User: The target is a transcriptional repressor from Chloroflexota, possibly just one domain of it: MTKADILERVKRRGERVTLPRLAVIEALCALNSHQTAQSIQQHLAGQQIDLEESTVYRVLQWLKDLGIVAQTDLGQSGITYEVVSTPPHHHLVCLVCGQIQDVDDSVLEPLRRHLRADYAFEPRIDHMAFFGICCRCRSAGSVDREDAESLPPR

The starting design is a 67-residue minibinder: NKMRIAALMREMRRLLRKLGNPYIRRHAYEYIDPEKDPDALLIRSLRDIIGFVRRQIRAKEAREGNQ

Predicted complex (target, then binder):
Amino acid sequence: MTKADILERVKRRGERVTLPRLAVIEALCALNSHQTAQSIQQHLAGQQIDLEESTVYRVLQWLKDLGIVAQTDLGQSGITYEVVSTPPHHHLVCLVCGQIQDVDDSVLEPLRRHLRADYAFEPRIDHMAFFGICCRCRSAGSVDREDAESLPPR
Amino acid sequence: NKMRIAALMREMRRLLRKLGNPYIRRHAYEYIDPEKDPDALLIRSLRDIIGFVRRQIRAKEAREGNQ
């Protein structure tokens, strides 16, 4: 989604594009996906545009509320933001190495069919993170189940 | 209030020249339409721009003072 597309959506919602809002929008378009509020702030500071991190965060929340930006909580890697793509895509996040793999929205169609058929529920799945263990970490993962069972009880 | 708008426009122009950031200058002028914006909206927009530019000037001066 381009800057012009974003500005048009903002205007259709009757929202004003203030100077801090414009700066954050342009930073999101110039940077690739998975940006933190801090990385956006640092990008803008390099352009001699000084925004407090709280201001950047408030603009990002405003864009999220408008459906322009998706927020992903990556646990210890922090909260990241990206411009919503069409069609949507989703993330596989490795809990061991932190690697992020993008997957196409079509992988969720069997789940959508199941929810419709068995629960009479129309799901709205726009952007998801799935946490697990990637193939590389599973192959290198020699943690024996026997070793795990010998650990103190929780 | 035409006098208030004229004063705010002068102050905005002065601050933009002091700041010297061409990105901010370009978008400040795109943000307002003095010919079409109602007076209340124009005054609010001009005050928003002035406040933002003042903060940028203070931040620039703090960076230069720390060097």
């Amino acid at each position: 989604m381009t800057k012009a597309d974003i500005l048009e959506r903002v205007k259709r919602r009757g929202e004003r594009v203030t100077l801090p809002r414009l700066a954050v929008i342009e930073a999101l378009c110039a940077l690739n996906s998975h940006q933190t509020a801090q990385s956006i702030q640092q990008h803008l500071a390099g352009q001699q545009i000084d925004l407090e991190e709280s201001t950047v965060y408030r603009v990002l929340q405003w864009l999220k509320d408008l459906g322009i930006v998706a927020q992903t909580d990556l646990g210890q890697s922090g909260i990241t933001y990206e411009v919503v793509s069409t069609p949507p895509h989703h993330h596989l996040v490795c809990l061991v190495c932190g690697q992020i793999q993008d997957v196409d929205d079509s992988v969720l169609e069997p789940l959508r069919r199941h929810l419709r058929a068995d629960y009479a529920f129309e799901p709205r799945i726009d952007h998801m993170a799935f946490f697990g263990i990637c193939c590389r970490c599973r192959s290198a993962g020699s943690v024996d189940r026997e070793d795990a069972e010998s650990l103190p009880p929780r | 209030n035409k006098m208030r708008i004229a004063a705010l426009m002068r102050e905005m122009r002065r601050l933009l020249r002091k700041l010297g950031n061409p990105y901010i200058r370009r978008h400040a002028y795109e943000y307002i339409d003095p010919e079409k914006d109602p007076d209340a909206l124009l005054i609010r927009s001009l005050r928003d721009i002035i406040g933002f530019v003042r903060r940028q000037i203070r931040a620039k001066e703090a960076r230069e003072g720390n060097q």

Where do they meet?

Advisor: The binder's second and third helices cover a hydrophobic patch including target L19, P20, L22, I49 and L51, bordered by the target's charged R16, E26 and D50. All structures and outcomes here are computed predictions, unverified by experiment.

User: If the binder carries F52M in the first round, does binding get stronger?

Advisor: No, it is predicted to weaken greatly. Binder F52, in helix 3, rests against target L19, P20 and L51. With methionine, no reliable binding arrangement emerges, suggesting that a flexible chain cannot replace the flat ring. The starting design remains the running best.

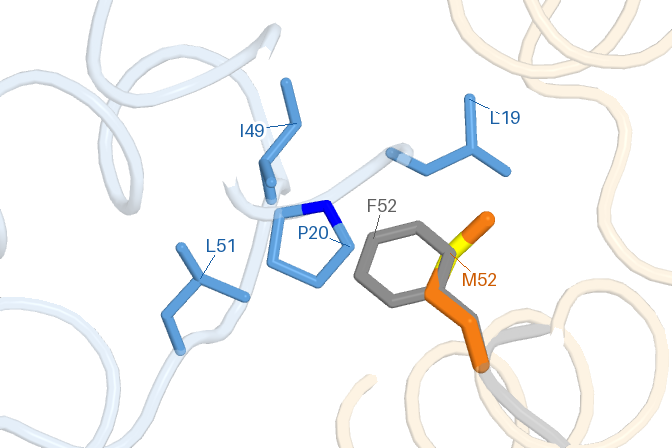
F52M laid onto the earlier pose, with the old side chain gray, the new one orange, and target L19, P20, I49 and L51 blue. In every panel, a dashed line is a polar contact in that particular model; the text goes by what most predictions agree on, which may be fewer bonds.

User: Can you tell me whether H27L damages the interface?

Advisor: No, it is predicted to benefit binding, and it joins the running best. In helix 2, binder H27 touches target L22 and hydrogen-bonds to target E26. Leucine gives up that bond but fits against target L22, A23 and E26. This broader packing seems to outweigh losses elsewhere: binder F52 leaves target L51, and binder R63 loses its salt bridge to target D50.

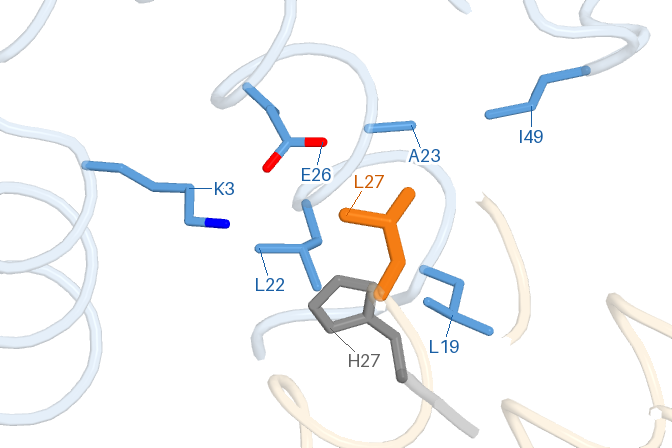
H27L beside target L19, L22, A23 and E26.

User: Verdict on R26Y?

Advisor: Detrimental in the model, so the arginine stays. Binder R26 forms a salt bridge with target E26, despite lying near the target's positive K3. Tyrosine leaves the binder's placement uncertain, plausibly because that charge pair is gone.

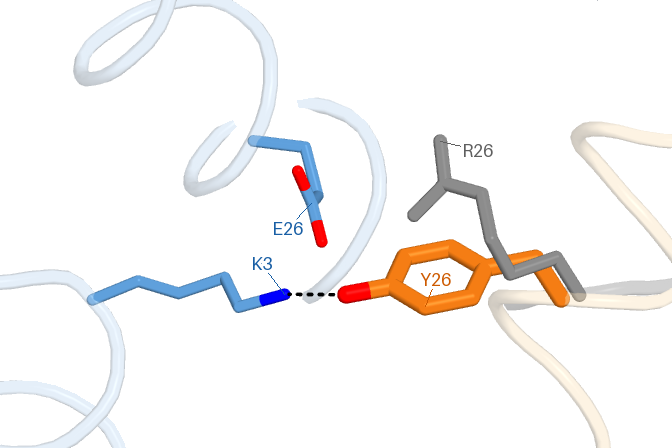
R26Y beside target K3 and E26.

User: In the model, does D48S tighten or loosen the complex?

Advisor: Neither appreciably, and the edit is not kept. Binder D48, in helix 3, forms a salt bridge with target R16, whereas serine only grazes target R16 and T18. Binder F52 regains target L51, so the bridge may be dispensable or its loss offset.

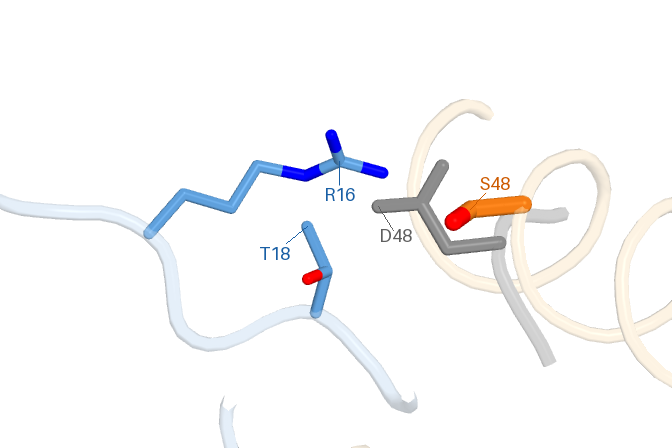
D48S near target R16 and T18.

User: With F52N, would binding get stronger?

Advisor: No, it is expected to weaken, so F52 stays. Asparagine keeps target L19 but loses P20. Nearby contacts shift too: binder I24 gains target L19 as binder I49 loses it, and binder Y31 reaches target L7 but drops its hydrogen bond to the target V17 backbone. A small polar group probably covers this greasy patch poorly.

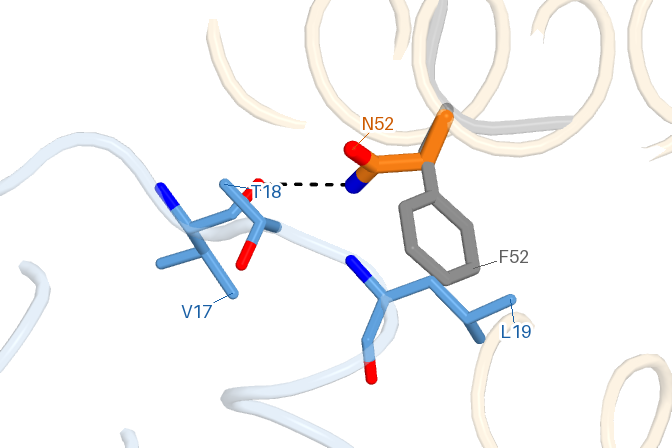
F52N, with the old binder laid onto the new pose, near target V17, T18 and L19.

User: Does R63N damage the interface?

Advisor: No, predicted binding holds, though the running best keeps arginine. Binder R63, in helix 3, now only brushes target Q48 and D50, and asparagine makes no lasting contact. There is apparently little to lose.

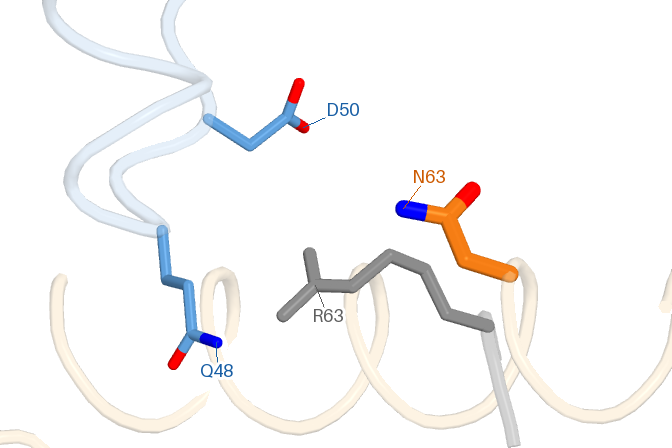
R63N near target Q48 and D50.

User: Verdict on N21H?

Advisor: Neutral in the prediction, and not carried forward. From a loop, binder N21 hydrogen-bonds to the backbone of target Q47 and Q48. Histidine keeps the first bond and leans against target Q48, seemingly an even trade.

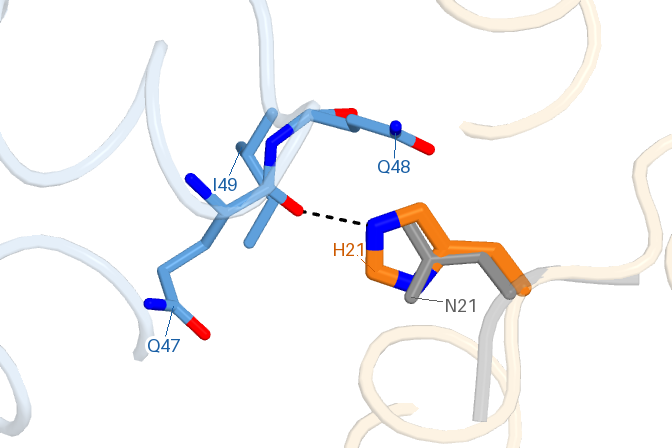
N21H beside target Q47, Q48 and I49.

User: Does Q56L tighten or loosen the modelled complex?

Advisor: It loosens it sharply and is dropped. Binder Q56, in helix 3, lies against target D50 and hydrogen-bonds to its backbone. Leucine's side chain cannot make that bond, which may explain why the model finds no convincing fit.

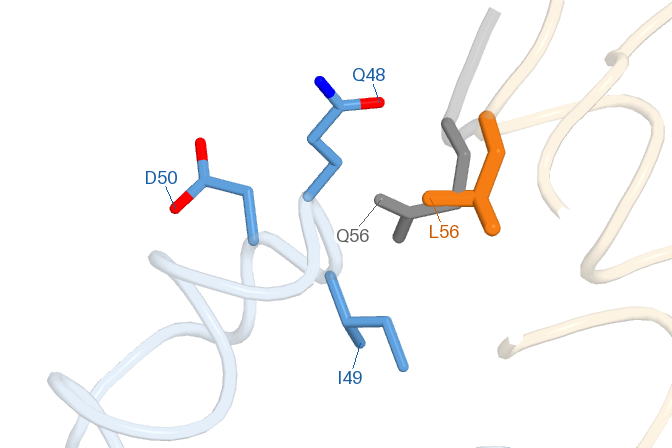
Q56L beside target Q48, I49 and D50.

User: Would Q56R make binding stronger?

Advisor: No, predicted binding is far weaker, and Q56 stays. The complex again has no dependable arrangement. Arginine can donate hydrogen bonds and might attract target D50, but glutamine's fit against that backbone appears to matter more than opposite charge.

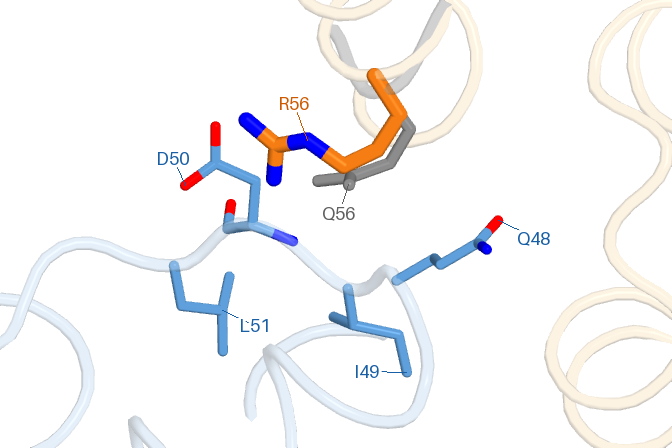
Q56R laid onto the earlier pose, near target Q48, I49, D50 and L51.

User: Does Q56N harm the interface?

Advisor: Yes, modelled binding suffers, so it is set aside. Asparagine preserves the hydrogen bond to the target D50 backbone but loses the packing against that residue. Glutamine's extra carbon seems to provide the reach for both.

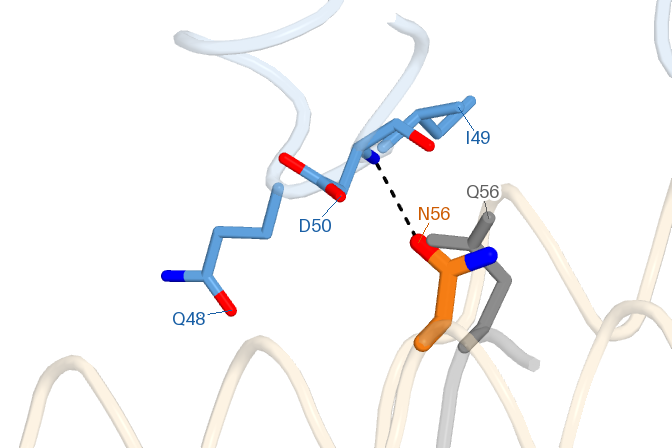
Q56N beside target Q48, I49 and D50.

User: Verdict on this round's edit, R44E?

Advisor: Beneficial by prediction, and it joins H27L in the running best. Binder R44, in helix 3, presses a positive side chain against the equally positive target R16. Glutamate keeps the packing and replaces likely repulsion with a salt bridge. Binder R63 also recovers its bridge to target D50.

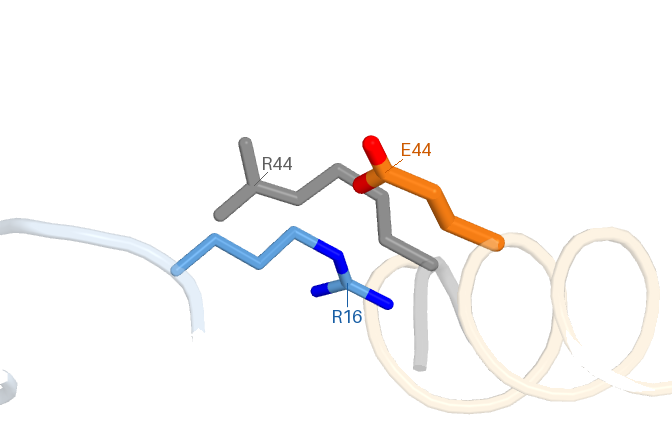
R44E beside target R16.

User: Does F52Y tighten or loosen the complex?

Advisor: It loosens the modelled complex greatly, so F52 remains. Phenylalanine sits on target L19 and P20, while the tyrosine variant cannot be placed with confidence. The only addition is a hydroxyl, which may be too bulky or too polar here.

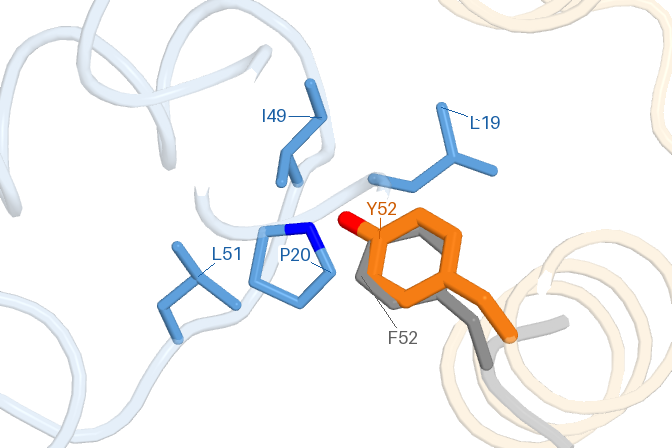
F52Y among target L19, P20, I49 and L51.

User: If the binder carries E30H, does it bind more strongly?

Advisor: No, computed binding weakens, and E30 stays. This helix 2 glutamate forms a salt bridge with target K3, though it sits near the target's negative E26. Histidine touches target L22 instead, which apparently does not repay the lost bridge.

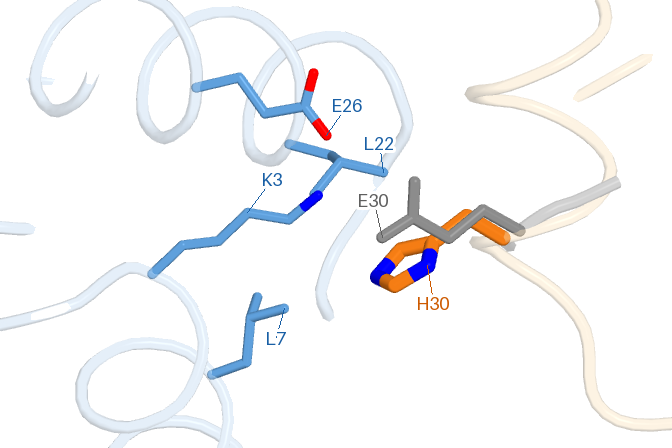
E30H near target K3, L7, L22 and E26.

User: Can you say whether N21D damages the interface?

Advisor: Yes, predicted binding suffers badly, and the edit is discarded. Aspartate loses the backbone bonds to target Q47 and Q48 and scarcely reaches Q47, probably because it lacks asparagine's hydrogen-bond donor. Binder Y23, L27 and R63 also lose their respective contacts with target Q47, A23 and D50.

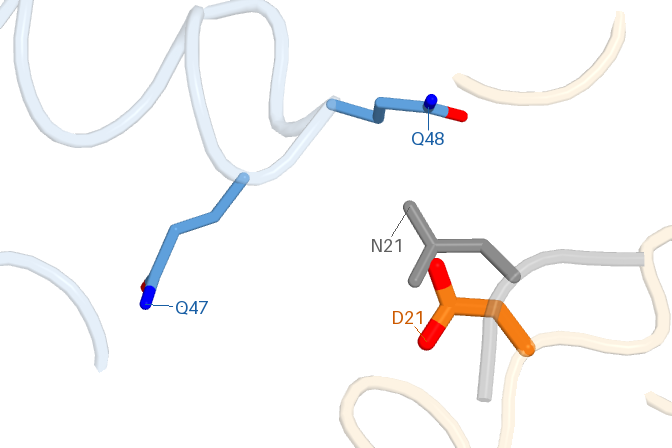
N21D beside target Q47 and Q48.

User: Verdict on Y23D?

Advisor: Beneficial in the model, so it enters the running best. Binder Y23, in helix 2, hydrogen-bonds to target E26 and touches target Q47 and I49. Aspartate keeps only the Q47 contact, and binder Y31 loses a hydrogen bond to target R16. The contacts do not explain this gain.

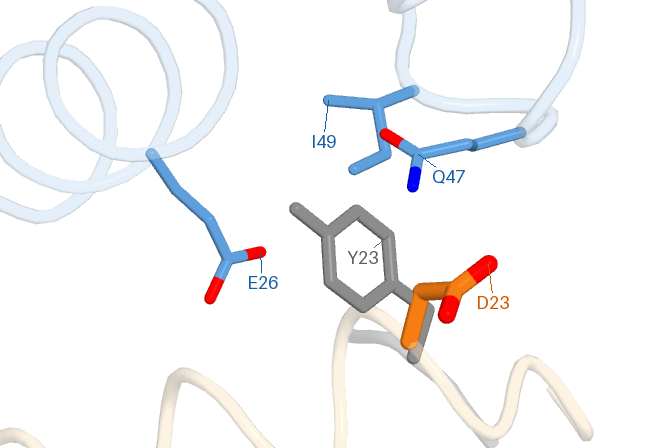
Y23D near target E26, Q47 and I49.

User: In the model, does Y31E tighten or loosen the complex?

Advisor: It tightens the modelled complex and is carried forward. Binder Y31, in helix 2, lies along target V17, T18 and L19, hydrogen-bonding to the V17 backbone. Glutamate still touches target T18, bonds to the target L19 backbone and adds a salt bridge with target R16, so a carboxylate seems well matched here. Binder L27 also gains target L19, and binder L41 meets target R16.

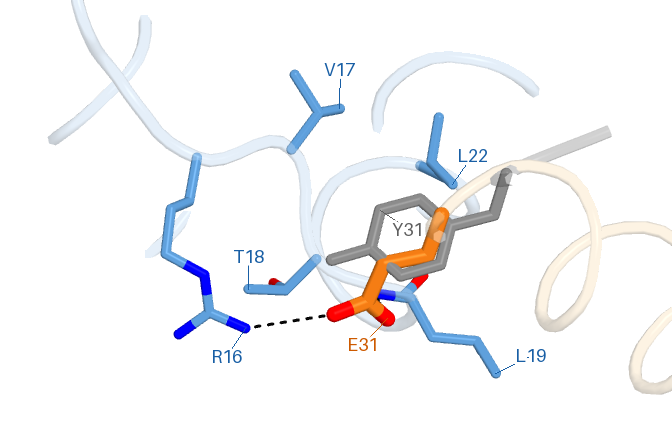
Y31E beside target R16, V17, T18 and L19.

User: Would R26G strengthen binding?

Advisor: No, it is predicted to weaken severely, so R26 stays. Glycine removes the side chain that pairs with target E26, and no trustworthy pose remains. Added backbone flexibility may contribute.

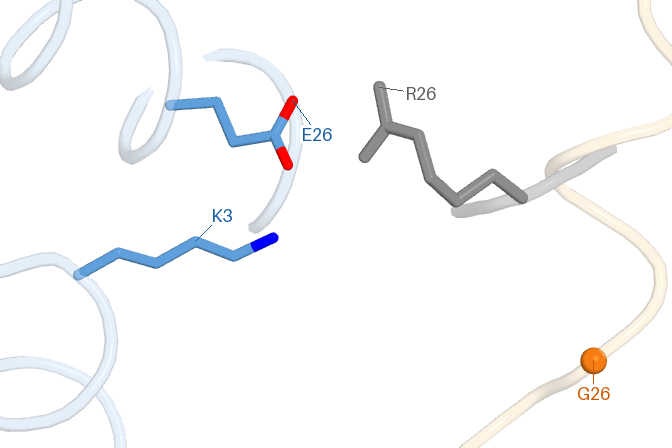
R26G laid onto the earlier pose, near target K3 and E26.

User: Does N21Y hurt the interface?

Advisor: Yes, computed binding suffers greatly, and N21 is retained. Tyrosine touches target Q48 but makes neither of asparagine's backbone bonds, and binder A59 loses target D50. Its hydroxyl probably sits too far out to substitute, whereas histidine keeps a bond.

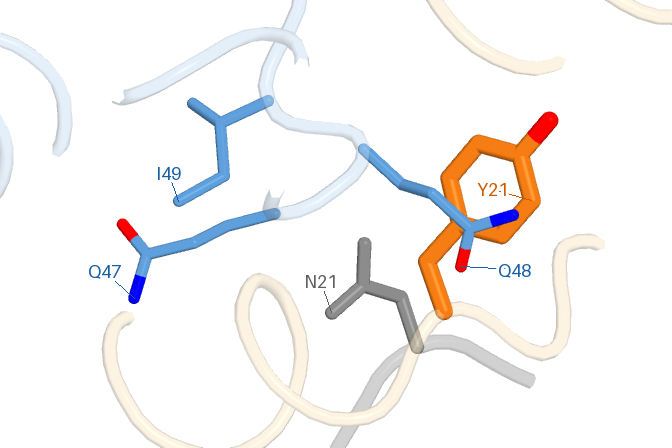
N21Y beside target Q47, Q48 and I49.

User: Verdict on R26N?

Advisor: Detrimental by prediction, leaving the running best unchanged. The short, neutral asparagine loses the salt bridge to target E26 and finds no steady partner. Together with tyrosine and glycine, it suggests that this position needs arginine's reach and positive charge.

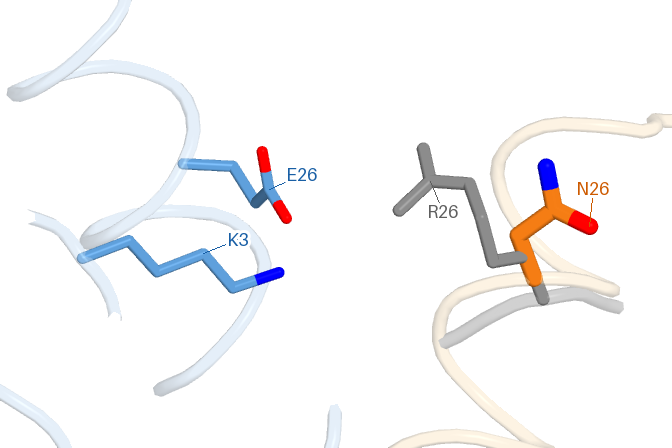
R26N near target K3 and E26.

User: Which design is best overall?

Advisor: The one carrying H27L, R44E, Y23D and Y31E: NKMRIAALMREMRRLLRKLGNPDIRRLAYEEIDPEKDPDALLIESLRDIIGFVRRQIRAKEAREGNQ

It is predicted to bind far better than the start, with a confidently modelled interface.

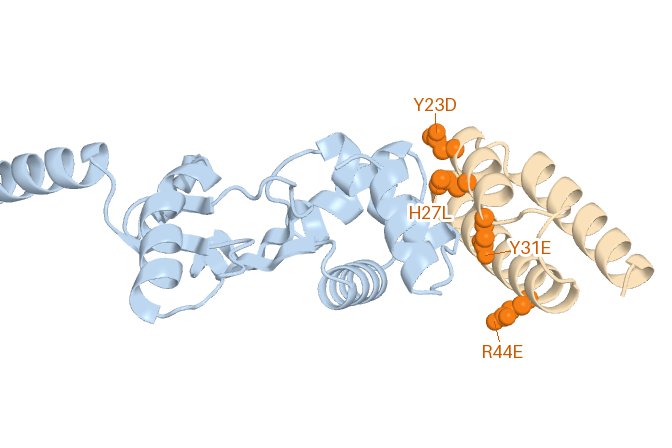
The whole final complex, target pale blue and binder pale orange, with the side chains from Y23D, H27L, Y31E and R44E as orange spheres.

User: What does this target want from a binder?

Advisor: The predictions favor a hydrophobic centre, with binder F52 on target L19, P20 and L51, and binder L27 on target L19, L22 and A23. Beside it, they favor hydrogen-bond donors of suitable length: binder N21 for the backbone of target Q47 and Q48, and binder Q56 for that of target D50.

Around the rim, they favor complementary charges: binder E31 and E44 by target R16, binder R26 by target E26, and binder E30 by target K3. Aspartate is preferred to tyrosine at binder position 23 for unclear reasons, while D48S, R63N and N21H are tolerated where tried.

They argue against replacing binder F52, even with tyrosine, shortening or swapping binder Q56, placing an acid or tyrosine at binder position 21, removing the charges of binder R26 or E30, and facing target R16 with another positive side chain.